The target was a DUF2551 domain-containing protein from Archaeoglobi.

Target sequence: MNREVEVRIRKYLERDKKGIRRELLKTLLDDRKFTTEEIHKILIEKGYSINPRGVSAMVGLICARLGVLKTELGEKNKYYLKKEYAELVRKIIEEFEK

Starting nanobody, numbered sequentially along the chain: EVQLVESGGGLVQPGGSLTLSCAASGFTYSFLPMAWYRQAPGKKRELVAYITFRYDTHYMDSVKGRFTISRDNAKNSVYLQMNSLRAEDTAVYYCAKSRSFNLRRSTLRFDYWGQGTLVTVSS

Predicted complex (target, then binder):
Amino acid sequence: MNREVEVRIRKYLERDKKGIRRELLKTLLDDRKFTTEEIHKILIEKGYSINPRGVSAMVGLICARLGVLKTELGEKNKYYLKKEYAELVRKIIEEFEK
Amino acid sequence: EVQLVESGGGLVQPGGSLTLSCAASGFTYSFLPMAWYRQAPGKKRELVAYITFRYDTHYMDSVKGRFTISRDNAKNSVYLQMNSLRAEDTAVYYCAKSRSFNLRRSTLRFDYWGQGTLVTVSS
């Protein structure tokens, strides 16, 4: 049922040399909605060197390629994992972190 | 809309056992960290145990070896098996759940709380 999405998530993470893609997906496993600004702050606090446009680009690619995010429209858009994919994302993240 | 409901409290003799249950409902994710806290009369609420999404557990020192936290994500529930109960374990026990996937030891925080269930250890 989720085979196609699973393959996309695994490919996305397999190319994650710096671990930043994994950390972004882990951030989205929190039970809350995030603006790209909030995601950027969390990644900076974790020690990653990335600017806000880089975070927006990463979020945009996750939306377009993985299809696992919902967008809540507002003054600033907020992003969160679709409920049906949260367990799959969690499982794959665990595998990549061993 | 979200709710945590504790059950299983009661009166028990020293050395006895109780199992506490906490049913969670209305939450988006079943795997987020959960905990048991307790509060004795006149005391601050204190962490008893927590369990992470990876089933890693942590216990306060005074309950290690006597209490076991476990979870059943399919039932959206967390449990506390309490053995070898002592008078100092008398307290209202609270179920708690975090919004955060990763718990930080230095800033351990839980965002949602139940109403509590009373455990009395007395002869």

All structures and binding outcomes described here were computed, and none rests on an experimental measurement.

## Design 1: Phe31Leu

Phe31Leu, in the nanobody's CDR1, was predicted to destabilize the complex severely. In the parent (the best design so far, here the starting nanobody), Phe31 lay against target residues Leu29, Ala86, Glu87 and Arg90. The leucine variant could not be placed reliably on the target. Leucine is also hydrophobic, so the loss suggested a need for the ring's size or flat shape.

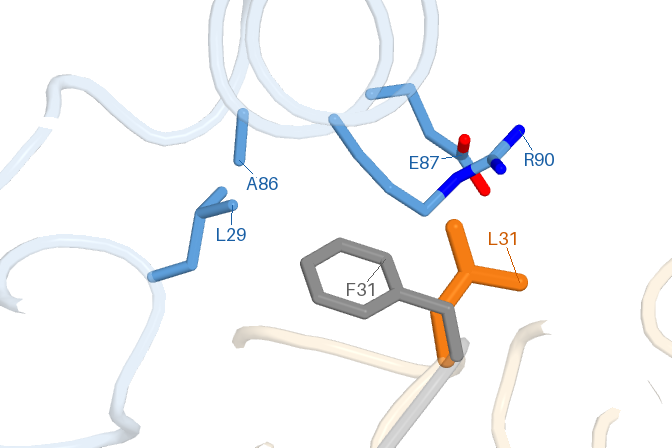
Phe31Leu overlaid on the parent's pose, with the old side chain in gray, the new one in orange, and target Leu29, Ala86, Glu87 and Arg90 in blue. Only one of the repeated predictions is pictured each time, with dashes for its possible hydrogen bonds; a bond that most other predictions lack is treated as absent in the text.

## Design 2: Phe101Glu

With Phe101Glu in CDR3, predicted binding was reduced. Phe101 had rested on target Leu29 and Arg90 while its backbone hydrogen-bonded to target Asp30. No dependable binding mode emerged for the variant. Glutamate probably gave up nonpolar packing and brought an unwelcome negative charge near Asp30.

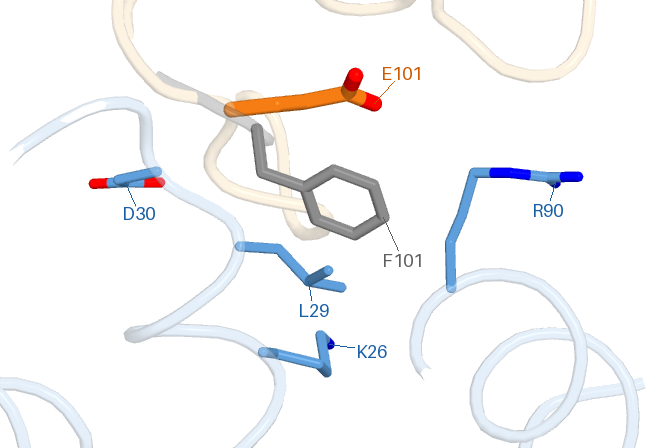
Phe101Glu superimposed on the parent's pose, beside target Lys26, Leu29, Asp30 and Arg90.

## Design 3: Arg99Ala

The CDR3 substitution Arg99Ala came out behind in the prediction. Arg99 had packed against target Asp31, and their backbones had shared a hydrogen bond. Alanine can in principle keep such a bond, yet the variant's position on the target was uncertain, which implied that the long side chain also contributed.

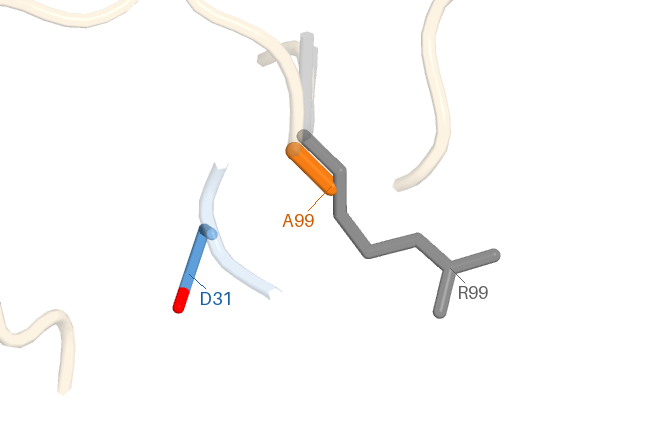
Arg99Ala laid onto the parent's pose, with target Asp31.

## Design 4: Arg99Asn

Arg99Asn was predicted to weaken binding greatly. The parent's contacts with target Asp31 gave way to a poorly defined complex. Asparagine is polar but short and uncharged, so it may have lacked both the reach to lie along the aspartate and the charge to complement it.

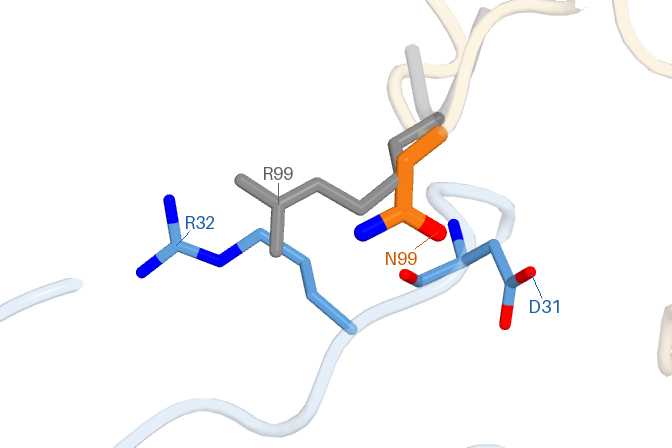
Arg99Asn overlaid on the parent's pose, near target Asp31 and Arg32.

## Design 5: Tyr29Leu

Tyr29Leu, in CDR1, came out far behind the parent in the prediction. The nanobody's Tyr29 had touched target Leu29, Asp30, Asp31 and Ala86, spanning helix and loop residues. The variant had no reliable placement, and leucine was plausibly too small to cover the same surface.

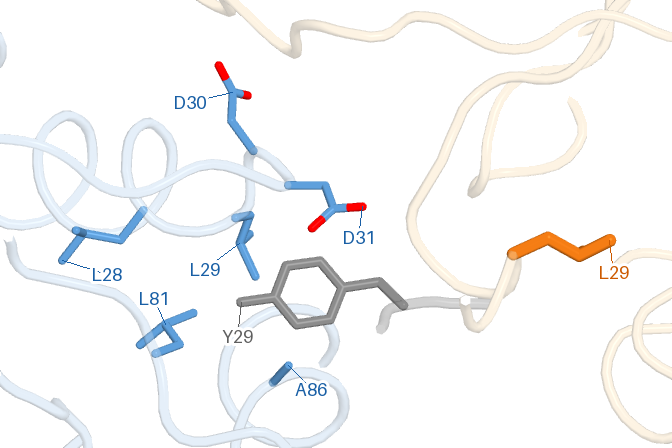
Nanobody Tyr29Leu laid onto the parent's pose, among target Leu28, Leu29, Asp30, Asp31, Leu81 and Ala86.

## Design 6: Tyr29Met

Predicted binding was sharply reduced by Tyr29Met. The model gave no trustworthy contacts to replace those of the tyrosine around target Asp30, Asp31 and Ala86. Neither branched leucine nor flexible methionine had sufficed, pointing to a role for the aromatic ring, its hydroxyl group or both.

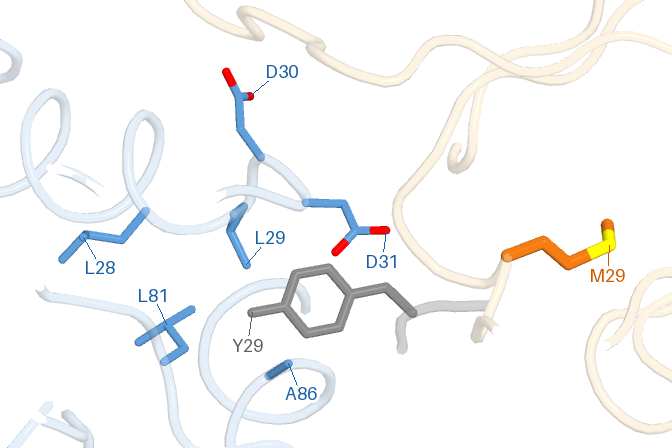
Nanobody Tyr29Met superimposed on the parent's pose, among target Leu28, Leu29, Asp30, Asp31, Leu81 and Ala86.

## Design 7: Phe31Asn

Phe31Asn was predicted to destabilize the complex greatly, and its binding geometry was left unresolved. Target Leu29 and Ala86, together with the hydrocarbon portions of Glu87 and Arg90, could offer phenylalanine a largely nonpolar seat. A small amide that prefers water was probably a poor occupant.

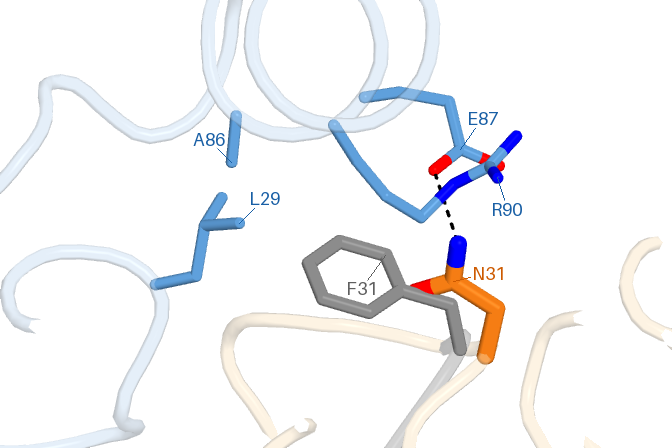
Phe31Asn with target Leu29, Ala86, Glu87 and Arg90.

## Design 8: Arg54Ser

With Arg54Ser in CDR2, predicted binding was improved, and this design became the parent. Arg54 had formed a salt bridge with target Glu97, whereas serine only grazed target Glu94. Elsewhere, packing against Glu94 passed from the nanobody's Phe53 to its Phe101, and its Arg99 gained a hydrogen bond to the backbone of target Asp31.

The local contacts alone did not explain the gain. The smaller residue may have let the loops settle more favorably, outweighing the lost salt bridge.

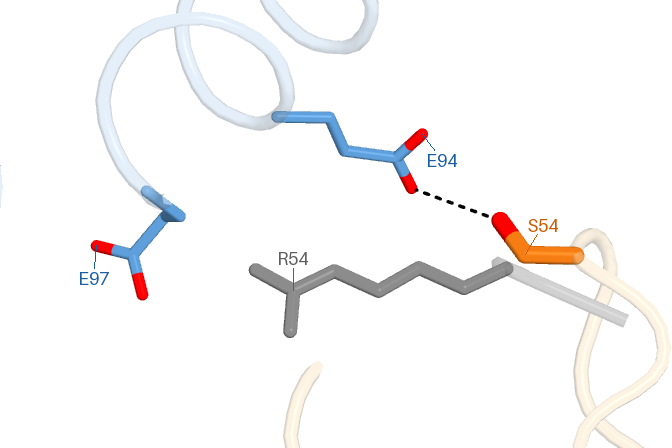
Arg54Ser with target Glu94 and Glu97.

## Design 9: Asn102Asp

Asn102Asp, in CDR3, was predicted to strengthen binding and was carried forward alongside Arg54Ser. Asparagine had simply rested against target Lys26. Aspartate kept that contact and added salt bridges to target Lys26 and Lys46. Because the two side chains are nearly the same shape, charge complementarity was the likely source of the gain.

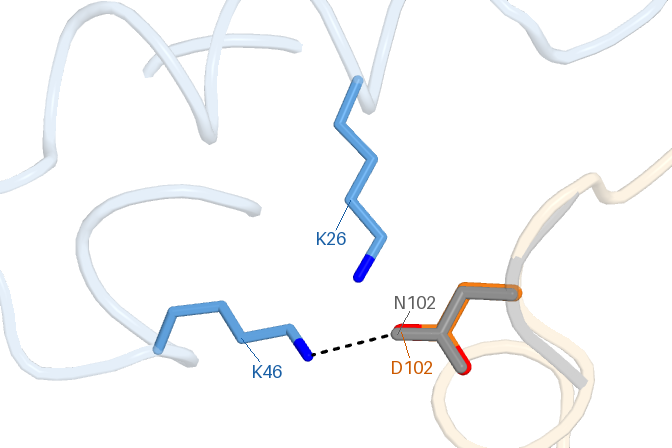
Asn102Asp with target Lys26 and Lys46.

## Design 10: Arg99Lys

Arg99Lys left predicted binding essentially unchanged, and the parent was retained. Lysine preserved the packing and the backbone-to-backbone hydrogen bond with target Asp31, losing only arginine's additional bond to that residue's backbone. The extra bond thus appeared dispensable as long as the side chain remained long and positive.

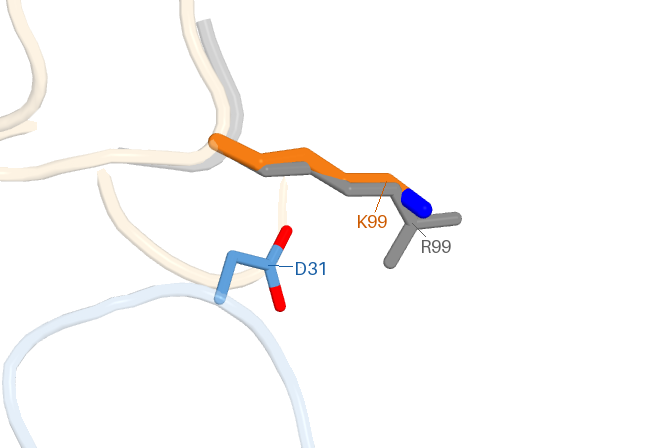
Arg99Lys with target Asp31.

## Design 11: Arg99Gly

In the prediction, Arg99Gly came out far behind. The variant had no well-defined pose in which to trace the former contacts with target Asp31. Glycine removed the whole side chain and may also have loosened the backbone that hydrogen-bonded to the target.

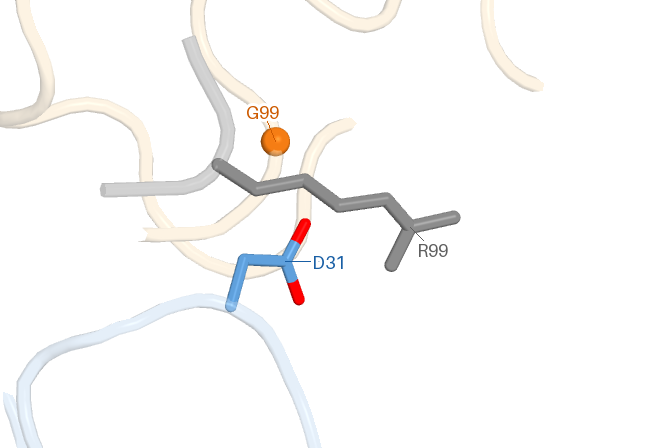
Arg99Gly overlaid on the parent's pose, next to target Asp31.

## Design 12: Phe53Arg

The CDR2 substitution Phe53Arg was predicted to weaken binding. Phe53 had lain against target Arg90. The new arginine still did so, but it brought two positive charges close together, and repulsion probably compounded the loss of the ring.

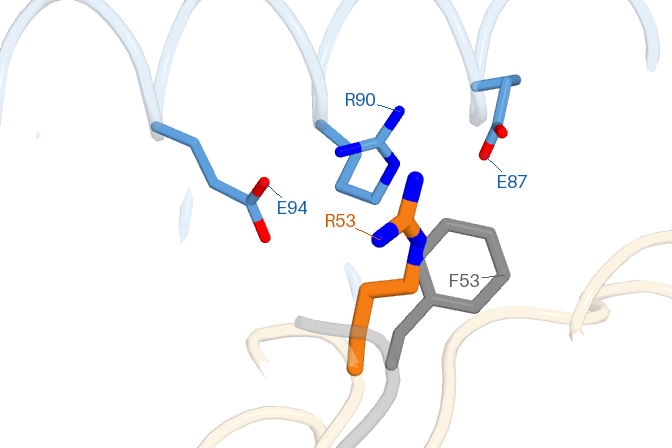
Phe53Arg with target Glu87, Arg90 and Glu94.

## Design 13: Phe53Met

With Phe53Met, predicted binding was greatly reduced. No reliable arrangement was found to replace the packing of Phe53 on target Arg90. An aromatic face can pair favorably with arginine, and methionine may have been unable to imitate it. The contacts did not reveal why this neutral residue fared worse than a positive one.

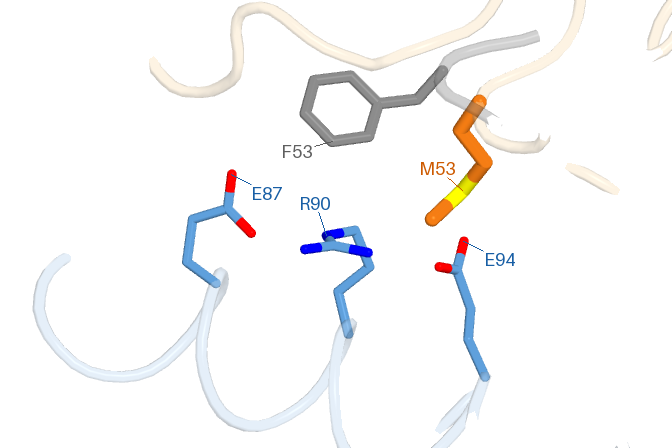
Phe53Met laid onto the parent's pose, near target Glu87, Arg90 and Glu94.

## Design 14: Tyr112Phe

Tyr112Phe, in CDR3, came out about level with the parent in the prediction and was not kept. Removing the hydroxyl group eliminated a hydrogen bond to target Asp31, and phenylalanine made no consistent contact with the target. That bond apparently contributed little, perhaps because water could satisfy the same groups.

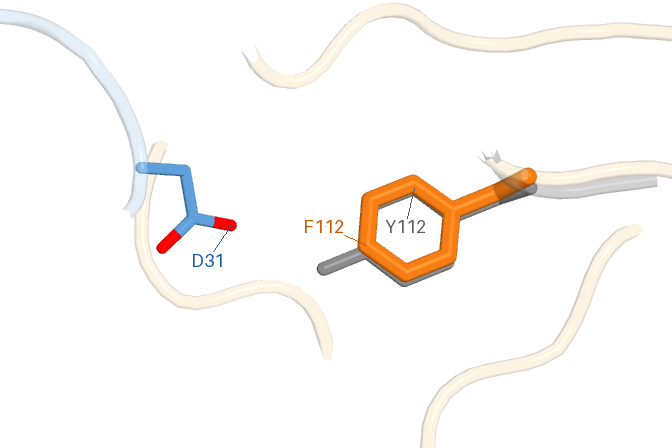
Tyr112Phe with target Asp31.

## Design 15: Phe31Arg

Phe31Arg was predicted to weaken binding severely. The model could not settle on a placement for the variant. Although arginine might have paired with target Glu87, it would also have put a positive charge beside target Arg90 and over the nonpolar Leu29 and Ala86, a setting that seemed better suited to the ring.

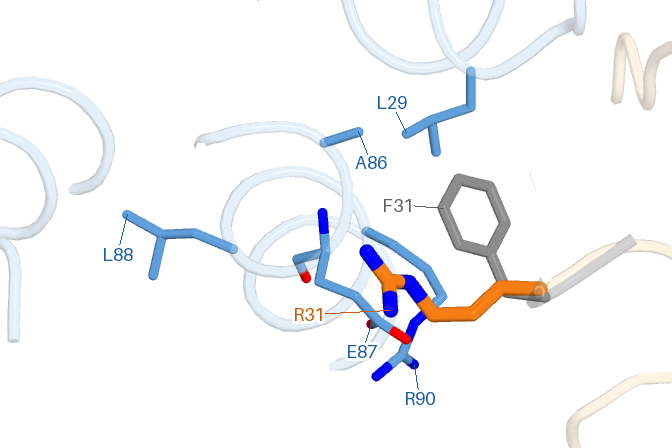
Phe31Arg superimposed on the parent's pose, with target Leu29, Ala86, Glu87, Leu88 and Arg90.

## Design 16: Ser100Thr

Ser100Thr, in CDR3, was predicted to stabilize the complex and joined Arg54Ser/Asn102Asp in the parent. Serine had made only glancing contact with target Asp30. Threonine packed against that residue and formed a hydrogen bond to target Arg32. Its added methyl group plausibly filled a small gap and helped orient the hydroxyl.

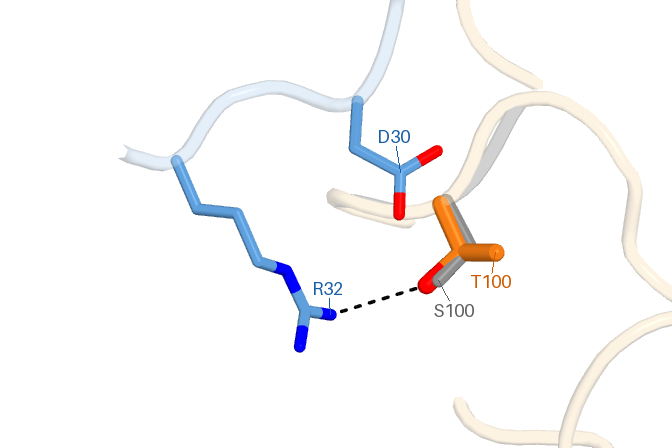
Ser100Thr with target Asp30 and Arg32.

## Design 17: Phe31Val

Predicted binding was greatly reduced by Phe31Val. Valine still touched target Glu87 and Arg90 but no longer reached Leu29 or Ala86. The nanobody's Tyr29 gained contacts with target Leu29 and Lys83 and a hydrogen bond to the backbone of target Leu81. CDR3, however, lost the packing of Phe101 on target Glu94, Asp102 on target Lys26 and Arg105 on target Ile42. Shrinking this one side chain appeared to shift the wider interface at the expense of CDR3.

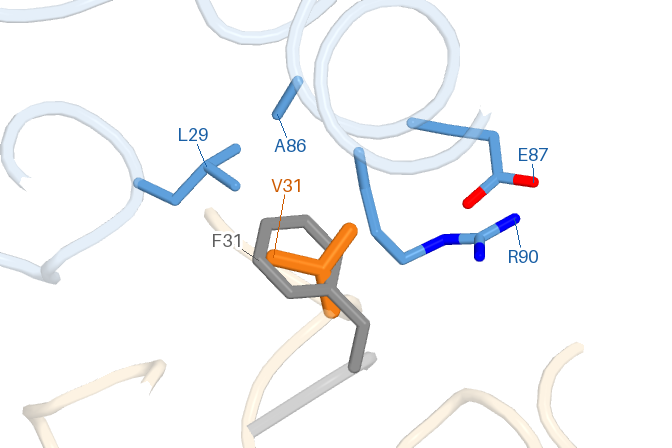
Phe31Val with target Leu29, Ala86, Glu87 and Arg90.

## The final design and what the predictions favored

The best of the series was design 16, Arg54Ser/Ser100Thr/Asn102Asp, which came out far ahead of the starting nanobody in the prediction and had a confidently modelled interface.

Final sequence: EVQLVESGGGLVQPGGSLTLSCAASGFTYSFLPMAWYRQAPGKKRELVAYITFSYDTHYMDSVKGRFTISRDNAKNSVYLQMNSLRAEDTAVYYCAKSRTFDLRRSTLRFDYWGQGTLVTVSS

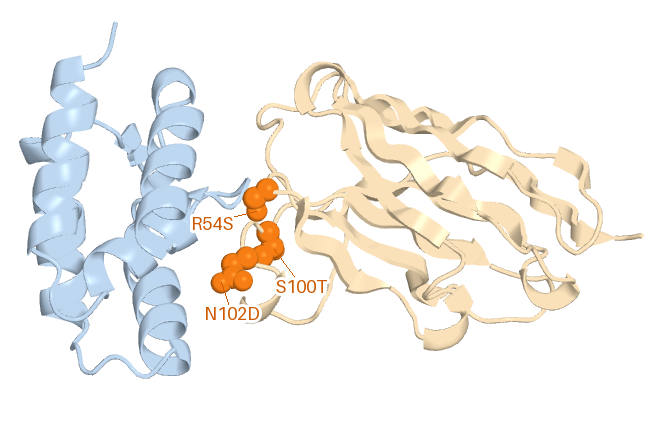
The whole final complex, with the target in pale blue, the nanobody in pale orange and the Arg54Ser/Ser100Thr/Asn102Asp side chains as orange spheres.

The predictions favored a binder whose interface was carried by aromatic side chains. Phe31 sat among target Leu29, Ala86, Glu87 and Arg90, and Tyr29 against target Asp30, Asp31 and Ala86. Phe53 and Phe101 both met target Arg90, with Phe101 also reaching target Lys26, Leu29 and Glu94. Every replacement tried at these positions was unfavorable, although none of those replacements was aromatic.

Along the target loop from Asp30 to Arg32, the predictions favored a long, positive residue at binder position 99, either arginine or lysine, and threonine over serine at 100. Aspartate was preferred to asparagine at 102, where the salt bridge to target Lys26 persisted in the final model but the one to Lys46 did not. Serine was preferred to arginine at 54 despite the loss of a salt bridge, and the hydroxyl of the binder's Tyr112 was optional.

The changes predicted to be worth avoiding were exchanging the rings at binder positions 29, 31 or 53 for nonaromatic side chains, even hydrophobic ones, putting a short, neutral residue at 99, and placing a positive charge at 31 or 53 or a negative one at 101.